Designing a nanobody against a Flavobacterium DUF4907 protein

The target is a DUF4907 domain-containing protein from Flavobacterium: MFLFVSCNKAESFKVQSLKTNSGWGYTISKDDKIIIKQTVIPVISDNKSFKTEKEALSVGNLVLQKLKDDLSPTVTKKDLFLLAIKT

The starting nanobody, numbered sequentially along its chain, is: QLQLQESGPGLVKPSETLSLTCTVSGGSISTEGYGWGWIRQPPGKGLEWIGHIDHSIIAVYNPSLENRVTISVDTSKNQFSLKLSSVTAADTAVYYCARFLSRSWYNTYLDYRGQGTLVTVSS

The predicted pose of the binder on its target:
Amino acid sequence: MFLFVSCNKAESFKVQSLKTNSGWGYTISKDDKIIIKQTVIPVISDNKSFKTEKEALSVGNLVLQKLKDDLSPTVTKKDLFLLAIKT
Amino acid sequence: QLQLQESGPGLVKPSETLSLTCTVSGGSISTEGYGWGWIRQPPGKGLEWIGHIDHSIIAVYNPSLENRVTISVDTSKNQFSLKLSSVTAADTAVYYCARFLSRSWYNTYLDYRGQGTLVTVSS
Repeated sequence: MFLFVSCNKAESFKVQSLKTNSGWGYTISKDDKIIIKQTVIPVISDNKSFKTEKEALSVGNLVLQKLKDDLSPTVTKKDLFLLAIKT
Repeated sequence: QLQLQESGPGLVKPSETLSLTCTVSGGSISTEGYGWGWIRQPPGKGLEWIGHIDHSIIAVYNPSLENRVTISVDTSKNQFSLKLSSVTAADTAVYYCARFLSRSWYNTYLDYRGQGTLVTVSS
């Protein structure tokens, strides 16, 4: 497999907002194919969507950054608090 | 001792949704550091990772399945599930539920799997 020397190695992850029936979520794609589709606020067990697009993207960007850093794309209750996610 | 047991229909019609459940005993699906998910083996082919979900209710999916996969968890029953939409004959395979030791996107390893269940996509 031939890769461009500099551009393919680090990135191909993108985050986009996703409108849900009750609010907002996000998707993350790798090479234009979806690998995460988050329709509910993580951590919280009540299956609620994010209330705003801005909130969904703030969590989505955190998860995107974890993927870029080769970390587990998990989210904690502290992450939701620090990002001011309304639950 | 951890045990994973697949359940669900063995026959699914083309264009419909394949639906399986995995019941976990001898461990909790809420344990940090693990992913819970699915692999499959089509006849005559190698194992293919489908996706897995972690304790924070974030599922990651094989991009080759092109957004057809949903993995969900029910912590009260210690179960997780697979739904694969719009199936074709190419989705005929033995499906295994599995636990993955997940440290990152590139460092996720199969830890345990069930015995597998054949799902045939046919009219």

Every structure and binding outcome described here comes from computation rather than experiment.

Q: In the binder's CDR3 loop, W105 rests against the target's K30, I35 and L67. With W to Y at position 105, does predicted binding match, exceed or fall short of the starting design's?

A: It exceeds it, and the replacement is carried forward. Y105 touches the same residues, and its neighbour Y106 gains a contact with the target's F13. The smaller ring probably covers this largely nonpolar patch well enough while letting the next ring settle.

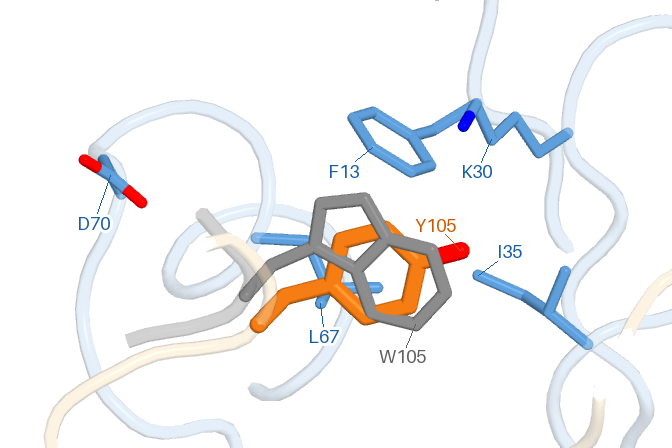
W to Y at position 105, with the old side chain gray, the new one orange and the target's F13, K30, I35, L67 and D70 blue. Throughout, dashed lines are the polar contacts of just the one model drawn; only those that persist from model to model count as bonds in the text.

Q: D54, in the binder's CDR2, forms a hydrogen bond to the target's T74. Does D to E at position 54 enhance predicted affinity over the best design so far?

A: No, predicted affinity is greatly diminished, and D54 stays. No reliable bound arrangement emerges. Since the charge is unchanged, the likely trouble is length: glutamate carries its acidic group one carbon farther out.

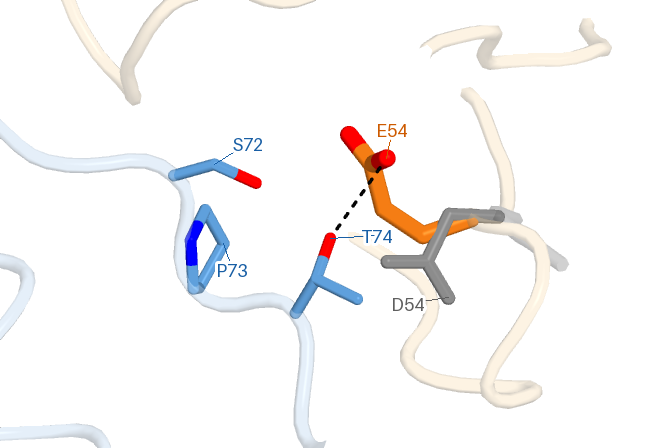
D to E at position 54, beside the target's S72, P73 and T74.

Q: The binder's I58, also in CDR2, sits among the target's I36, P42, T74 and V75. What would you anticipate from I to D at position 58?

A: A steep decline in predicted binding, so we keep I58. The binder can no longer be placed with confidence. Aspartate presumably pays heavily to shed its water among mostly nonpolar neighbours, and it cannot supply isoleucine's hydrophobic surface.

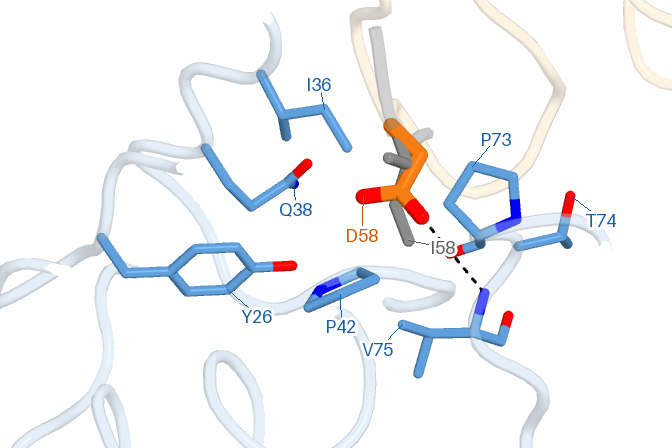
I to D at position 58, with target residues including I36, P42, T74 and V75.

Q: S104 in the binder's CDR3 hydrogen-bonds to the target's D70 and lies against both D70 and L71. If we introduce S to Y at position 104, should we expect an improvement?

A: No, expect a large decline, which leaves S104 in place. How this design would sit on the target is uncertain. Serine holds its hydroxyl close to the backbone, whereas tyrosine holds it beyond a ring, which probably breaks the bond and crowds the target's loop.

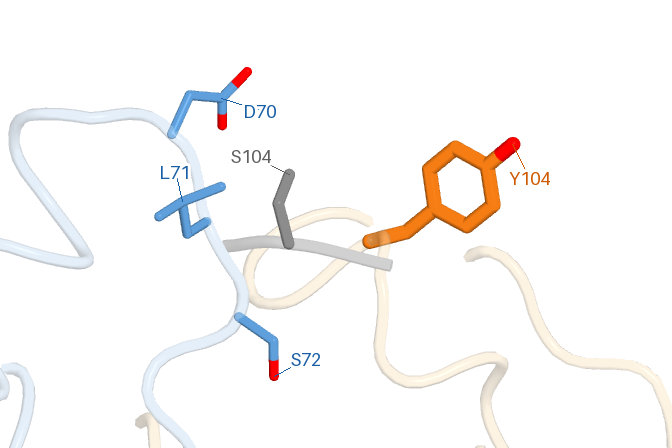
S to Y at position 104, laid onto the earlier design's pose, near the target's D70, L71 and S72.

Q: The binder's V60, in CDR2, touches I36 on a target strand. Is it true that V to N at position 60 leaves binding unaffected?

A: No, predicted binding drops sharply, and we keep V60. There is no trustworthy complex to inspect. Asparagine is close to valine in size, so the likelier problem is a polar amide facing a hydrocarbon side chain that offers no hydrogen bond.

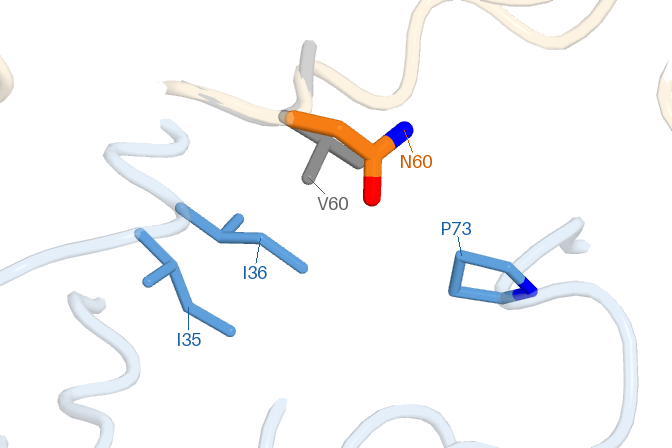
V to N at position 60, overlaid on the earlier design's pose, with the target's I35, I36 and P73.

Q: S56 in the binder's CDR2 makes a backbone-to-backbone hydrogen bond with the target's V43. It also touches the target's V75 and bonds to that residue's backbone. What is your verdict on S to K at position 56: tighter, looser or the same?

A: Much looser in the prediction, so S56 remains. The design finds no convincing position on the target. A long, charged lysine seems ill suited to a spot where a short hydroxyl reaches the target's main chain.

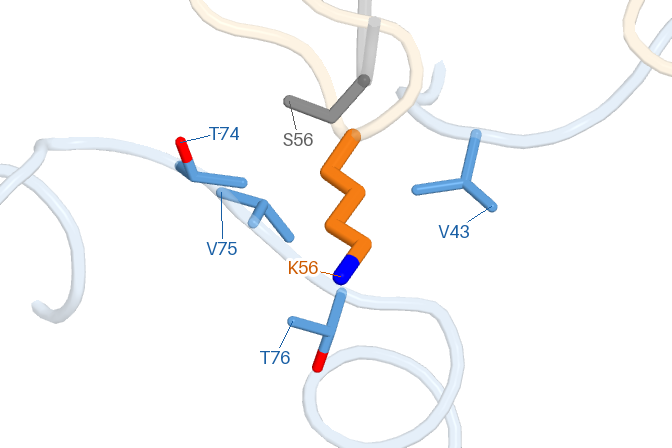
S to K at position 56, near the target's V43, T74, V75 and T76.

Q: The binder's S102, in CDR3, makes no consistent contact with the target. With S to I at position 102, does predicted binding match, exceed or fall short of the best design so far?

A: It exceeds it, and I102 joins Y105. The isoleucine only grazes the target's S72, and the binder's H55 loses its contact with the target's T74, so the contacts do not explain the gain. An effect on the shape of CDR3 is one possibility.

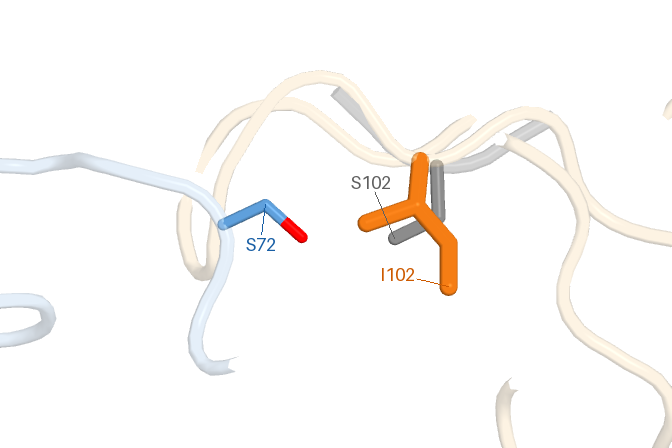
S to I at position 102, beside the target's S72.

Q: Return to the binder's I58, nestled against the target's I36, P42, T74 and V75. Does I to Y at position 58 enhance predicted affinity?

A: No, computed affinity is much diminished, and I58 is kept. No dependable binding mode appears. Tyrosine offers plenty of nonpolar surface, but it is long, flat and tipped with a hydroxyl. Together with the aspartate result, this suggests a site that needs a compact hydrophobic side chain.

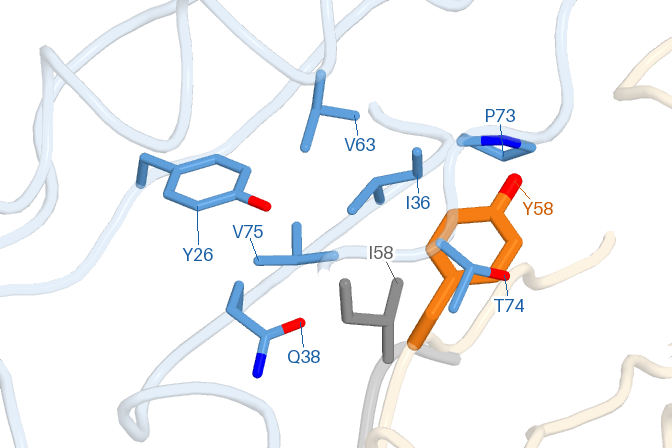
I to Y at position 58, among the target's Y26, I36, Q38, V63, P73, T74 and V75.

Q: I29 lies in the binder's CDR1 and has no lasting contact with the target. If you try I to V at position 29, what outcome do you anticipate?

A: Essentially no change in predicted binding, so I29 stays. Valine does not engage the target either, although the binder's I57 picks up a contact with the target's S45. Trimming one carbon away from the interface apparently matters little.

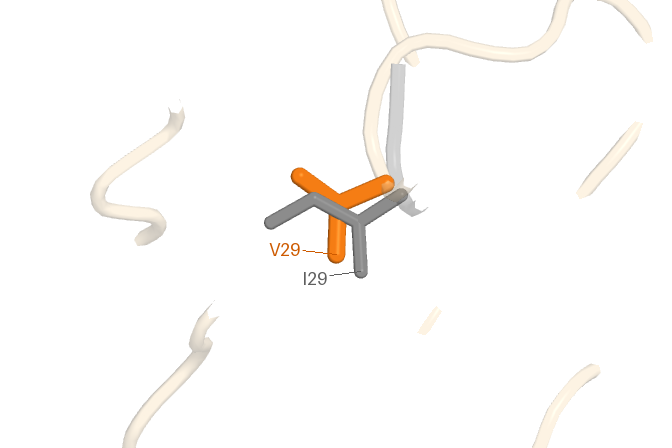
I to V at position 29, with no target residue close enough to draw.

Q: In the best design so far, the binder's S56 hydrogen-bonds to the target's T74 and to the backbones of V43 and V75, while also touching V75. Should we expect S to Y at position 56 to improve the binder?

A: No, expect a large decline, and serine stays. Y56 keeps the backbone bond and lies against the target's V43, V75 and T76, but the bonds to T74 and V75 disappear. The binder's I58 also loses touch with the target's I36. The added surface seems a poor trade for serine's bonds and the fit nearby.

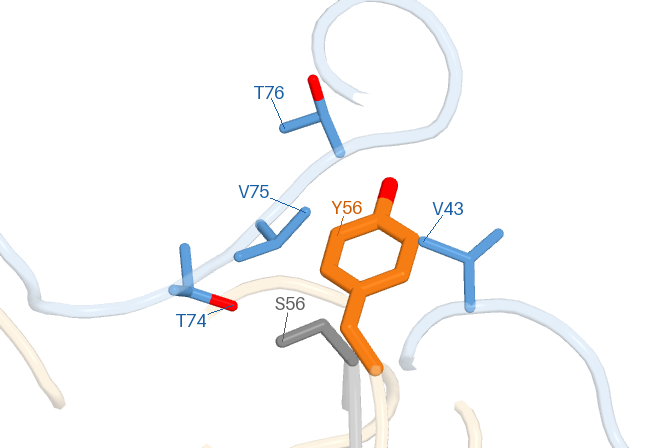
S to Y at position 56, with the target's V43, T74, V75 and T76.

Q: The binder's D54 still hydrogen-bonds to the target's T74. Is it true that D to N at position 54 leaves binding unaffected?

A: No, predicted binding rises, and N54 is carried forward. It bonds to the backbone of the target's P73 instead. Nearby, the binder's H55 regains contact with the target's T74 and I57 meets the target's S45, while S56 gives up its bond to T74. Asparagine keeps aspartate's length but can donate a hydrogen bond to a backbone carbonyl. That may explain the gain, since neither charged aspartate nor the longer glutamate can do so.

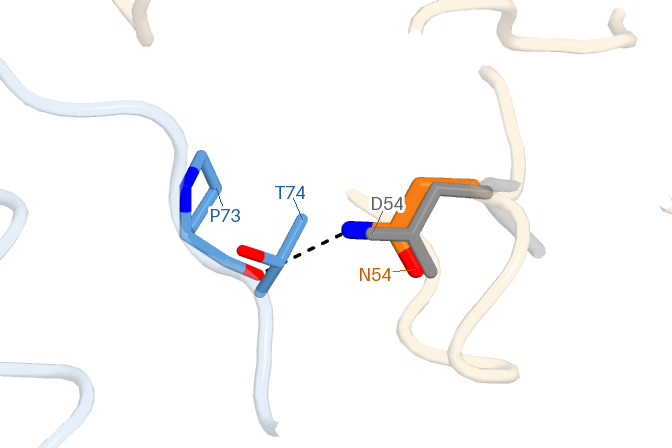
D to N at position 54, beside the target's P73 and T74.

Q: The binder's S56 now bonds to the backbones of the target's V43 and V75 and rests against V75. Is binding tighter, looser or the same with S to M at position 56?

A: Far looser, as computed, so we keep S56. Methionine preserves the backbone bond to V43 and touches both valines, but the bond to V75 goes, as does the contact between the binder's H55 and the target's T74. Charged, aromatic and flexible nonpolar side chains all fare badly here, which points to a need for serine's small size, its hydroxyl or both.

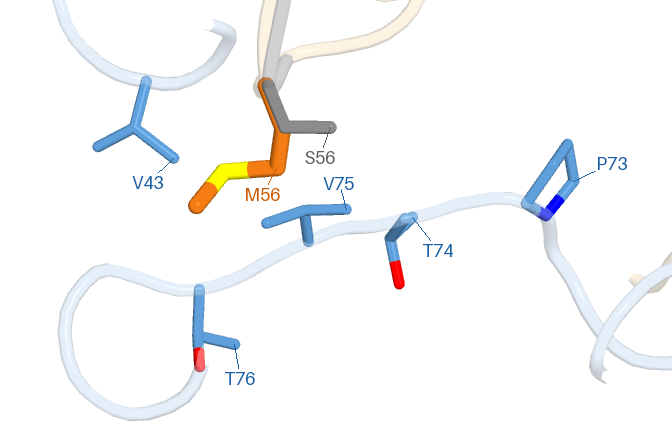
S to M at position 56, near the target's V43, P73, T74, V75 and T76.

Q: R103 in the binder's CDR3 only brushes the target's L71 and S72. With R to Y at position 103, does predicted binding match, exceed or fall short of the best design so far?

A: It roughly matches it, and R103 stays. Tyrosine brushes the same residues just as lightly. Exchanging a positive charge for a ring probably matters little because neither side chain does much at the interface.

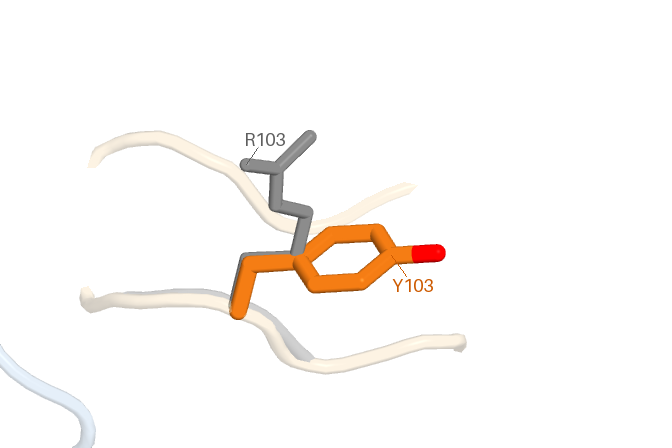
R to Y at position 103, with no target residue near enough to show.

Q: The binder's S104 still bonds to the target's D70 and touches D70 and L71. With I102 and N54 now present, does S to Y at position 104 enhance predicted affinity?

A: No, it is again greatly diminished in the prediction, and S104 is retained. The complex is once more too uncertain to read. The same result in two backgrounds suggests a local problem, most likely too little room for the ring.

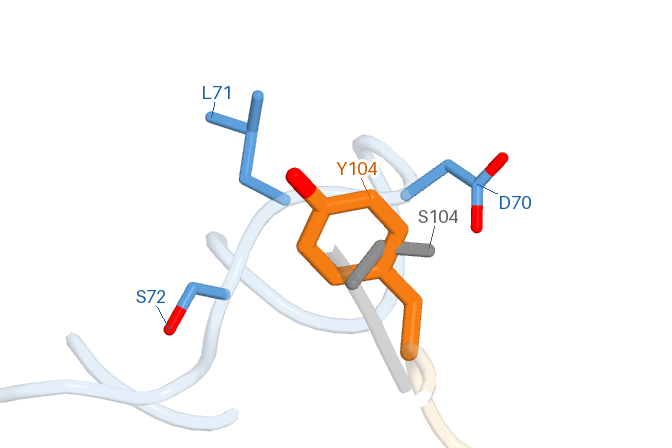
S to Y at position 104, beside the target's D70, L71 and S72.

Q: The binder's V60 continues to lean on the target's I36. What do you anticipate from V to L at position 60?

A: Essentially no change in modelled binding, so V60 stays. Leucine keeps the I36 contact and also reaches the target's P73, without a clear benefit. Set beside asparagine, it suggests that this position needs nonpolar character but allows some latitude in size.

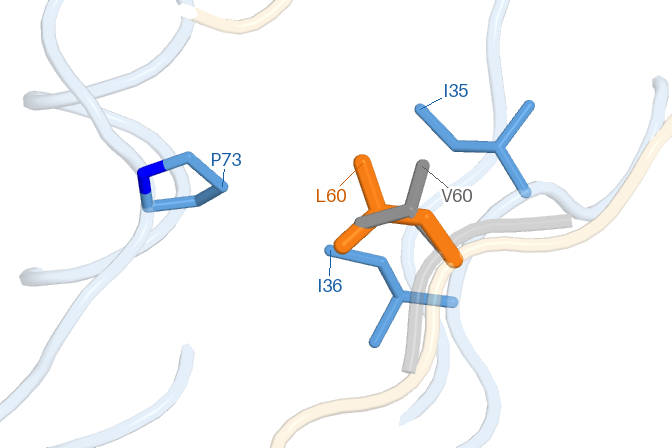
V to L at position 60, with the target's I35, I36 and P73.

Q: The binder's I102 makes only glancing contact with the target's S72. If we introduce I to A at position 102, should we expect an improvement?

A: No, expect no meaningful change, and I102 is kept. Alanine skims S72 in the same way. Isoleucine's bulk is therefore unlikely to account for its advantage over serine. Perhaps the loop simply does better with a nonpolar residue here, though the contacts cannot settle that.

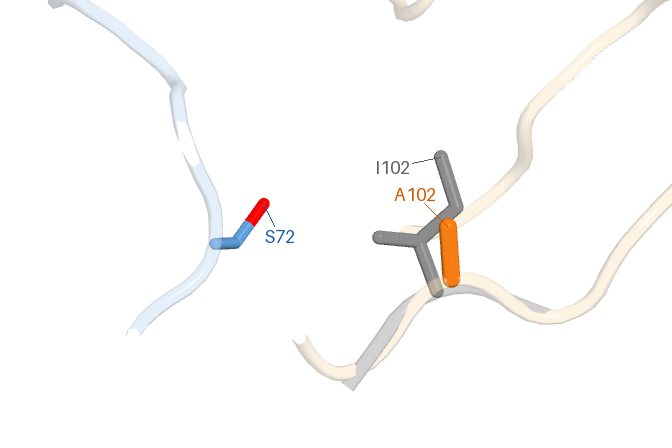
I to A at position 102, near the target's S72.

Q: I57 in the binder's CDR2 hydrogen-bonds through its backbone to the target's Q38 and touches the target's S45. Is it true that I to N at position 57 leaves binding unaffected?

A: Yes, predicted binding is essentially unaffected, and I57 remains. Asparagine loses the S45 contact but keeps the bond to Q38, while the binder's Y106 gains a bond from its backbone to the target's D70. Position 57 seems to contribute mainly through its backbone, which both residues share.

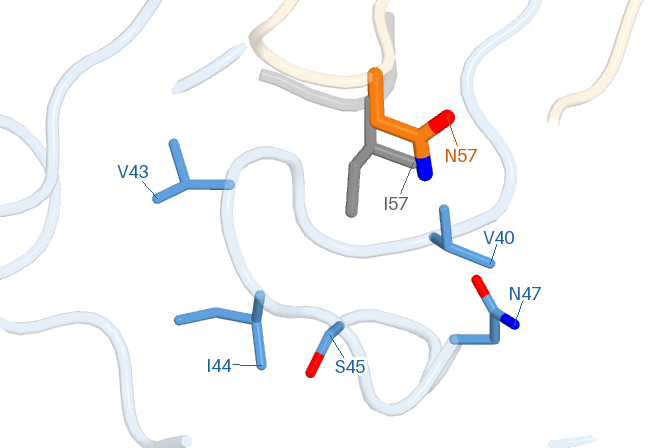
I to N at position 57, with the target's V40, V43, I44, S45 and N47.

The best design overall combines W to Y at position 105, S to I at position 102 and D to N at position 54. Its predicted binding is far better than the starting design's, and its interface is modelled with confidence.

Its sequence is: QLQLQESGPGLVKPSETLSLTCTVSGGSISTEGYGWGWIRQPPGKGLEWIGHINHSIIAVYNPSLENRVTISVDTSKNQFSLKLSSVTAADTAVYYCARFLIRSYYNTYLDYRGQGTLVTVSS

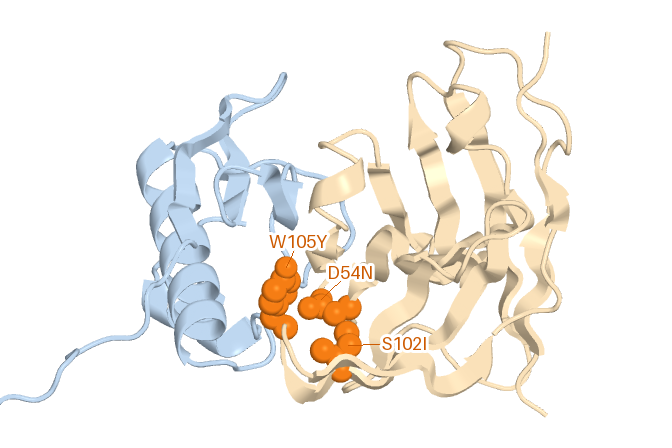
The whole final complex, with the target pale blue, the binder pale orange and the side chains that differ from the start as orange spheres.

The predictions favor a binder that holds this target through CDR2 and CDR3. In CDR2, the backbones of S56, I57 and Y61 bond to the target's V43, Q38 and I35 respectively. Around those bonds, the preferred side chains are a short, neutral hydrogen-bond donor at position 54, serine at 56, a compact hydrophobic residue such as isoleucine at 58, and valine or leucine at 60.

In CDR3, the predictions favor serine at 104 beside the target's D70, and tyrosine over tryptophan at 105, where it works with Y106 to cover the target's F13, K30, I35 and L67. Isoleucine and alanine serve about equally at 102, and positions 29, 57 and 103 each tolerate the one replacement tried. The things to avoid are large side chains at 56 and 104, a charge or a bulky ring at 58, a polar amide at 60 and a longer acid at 54.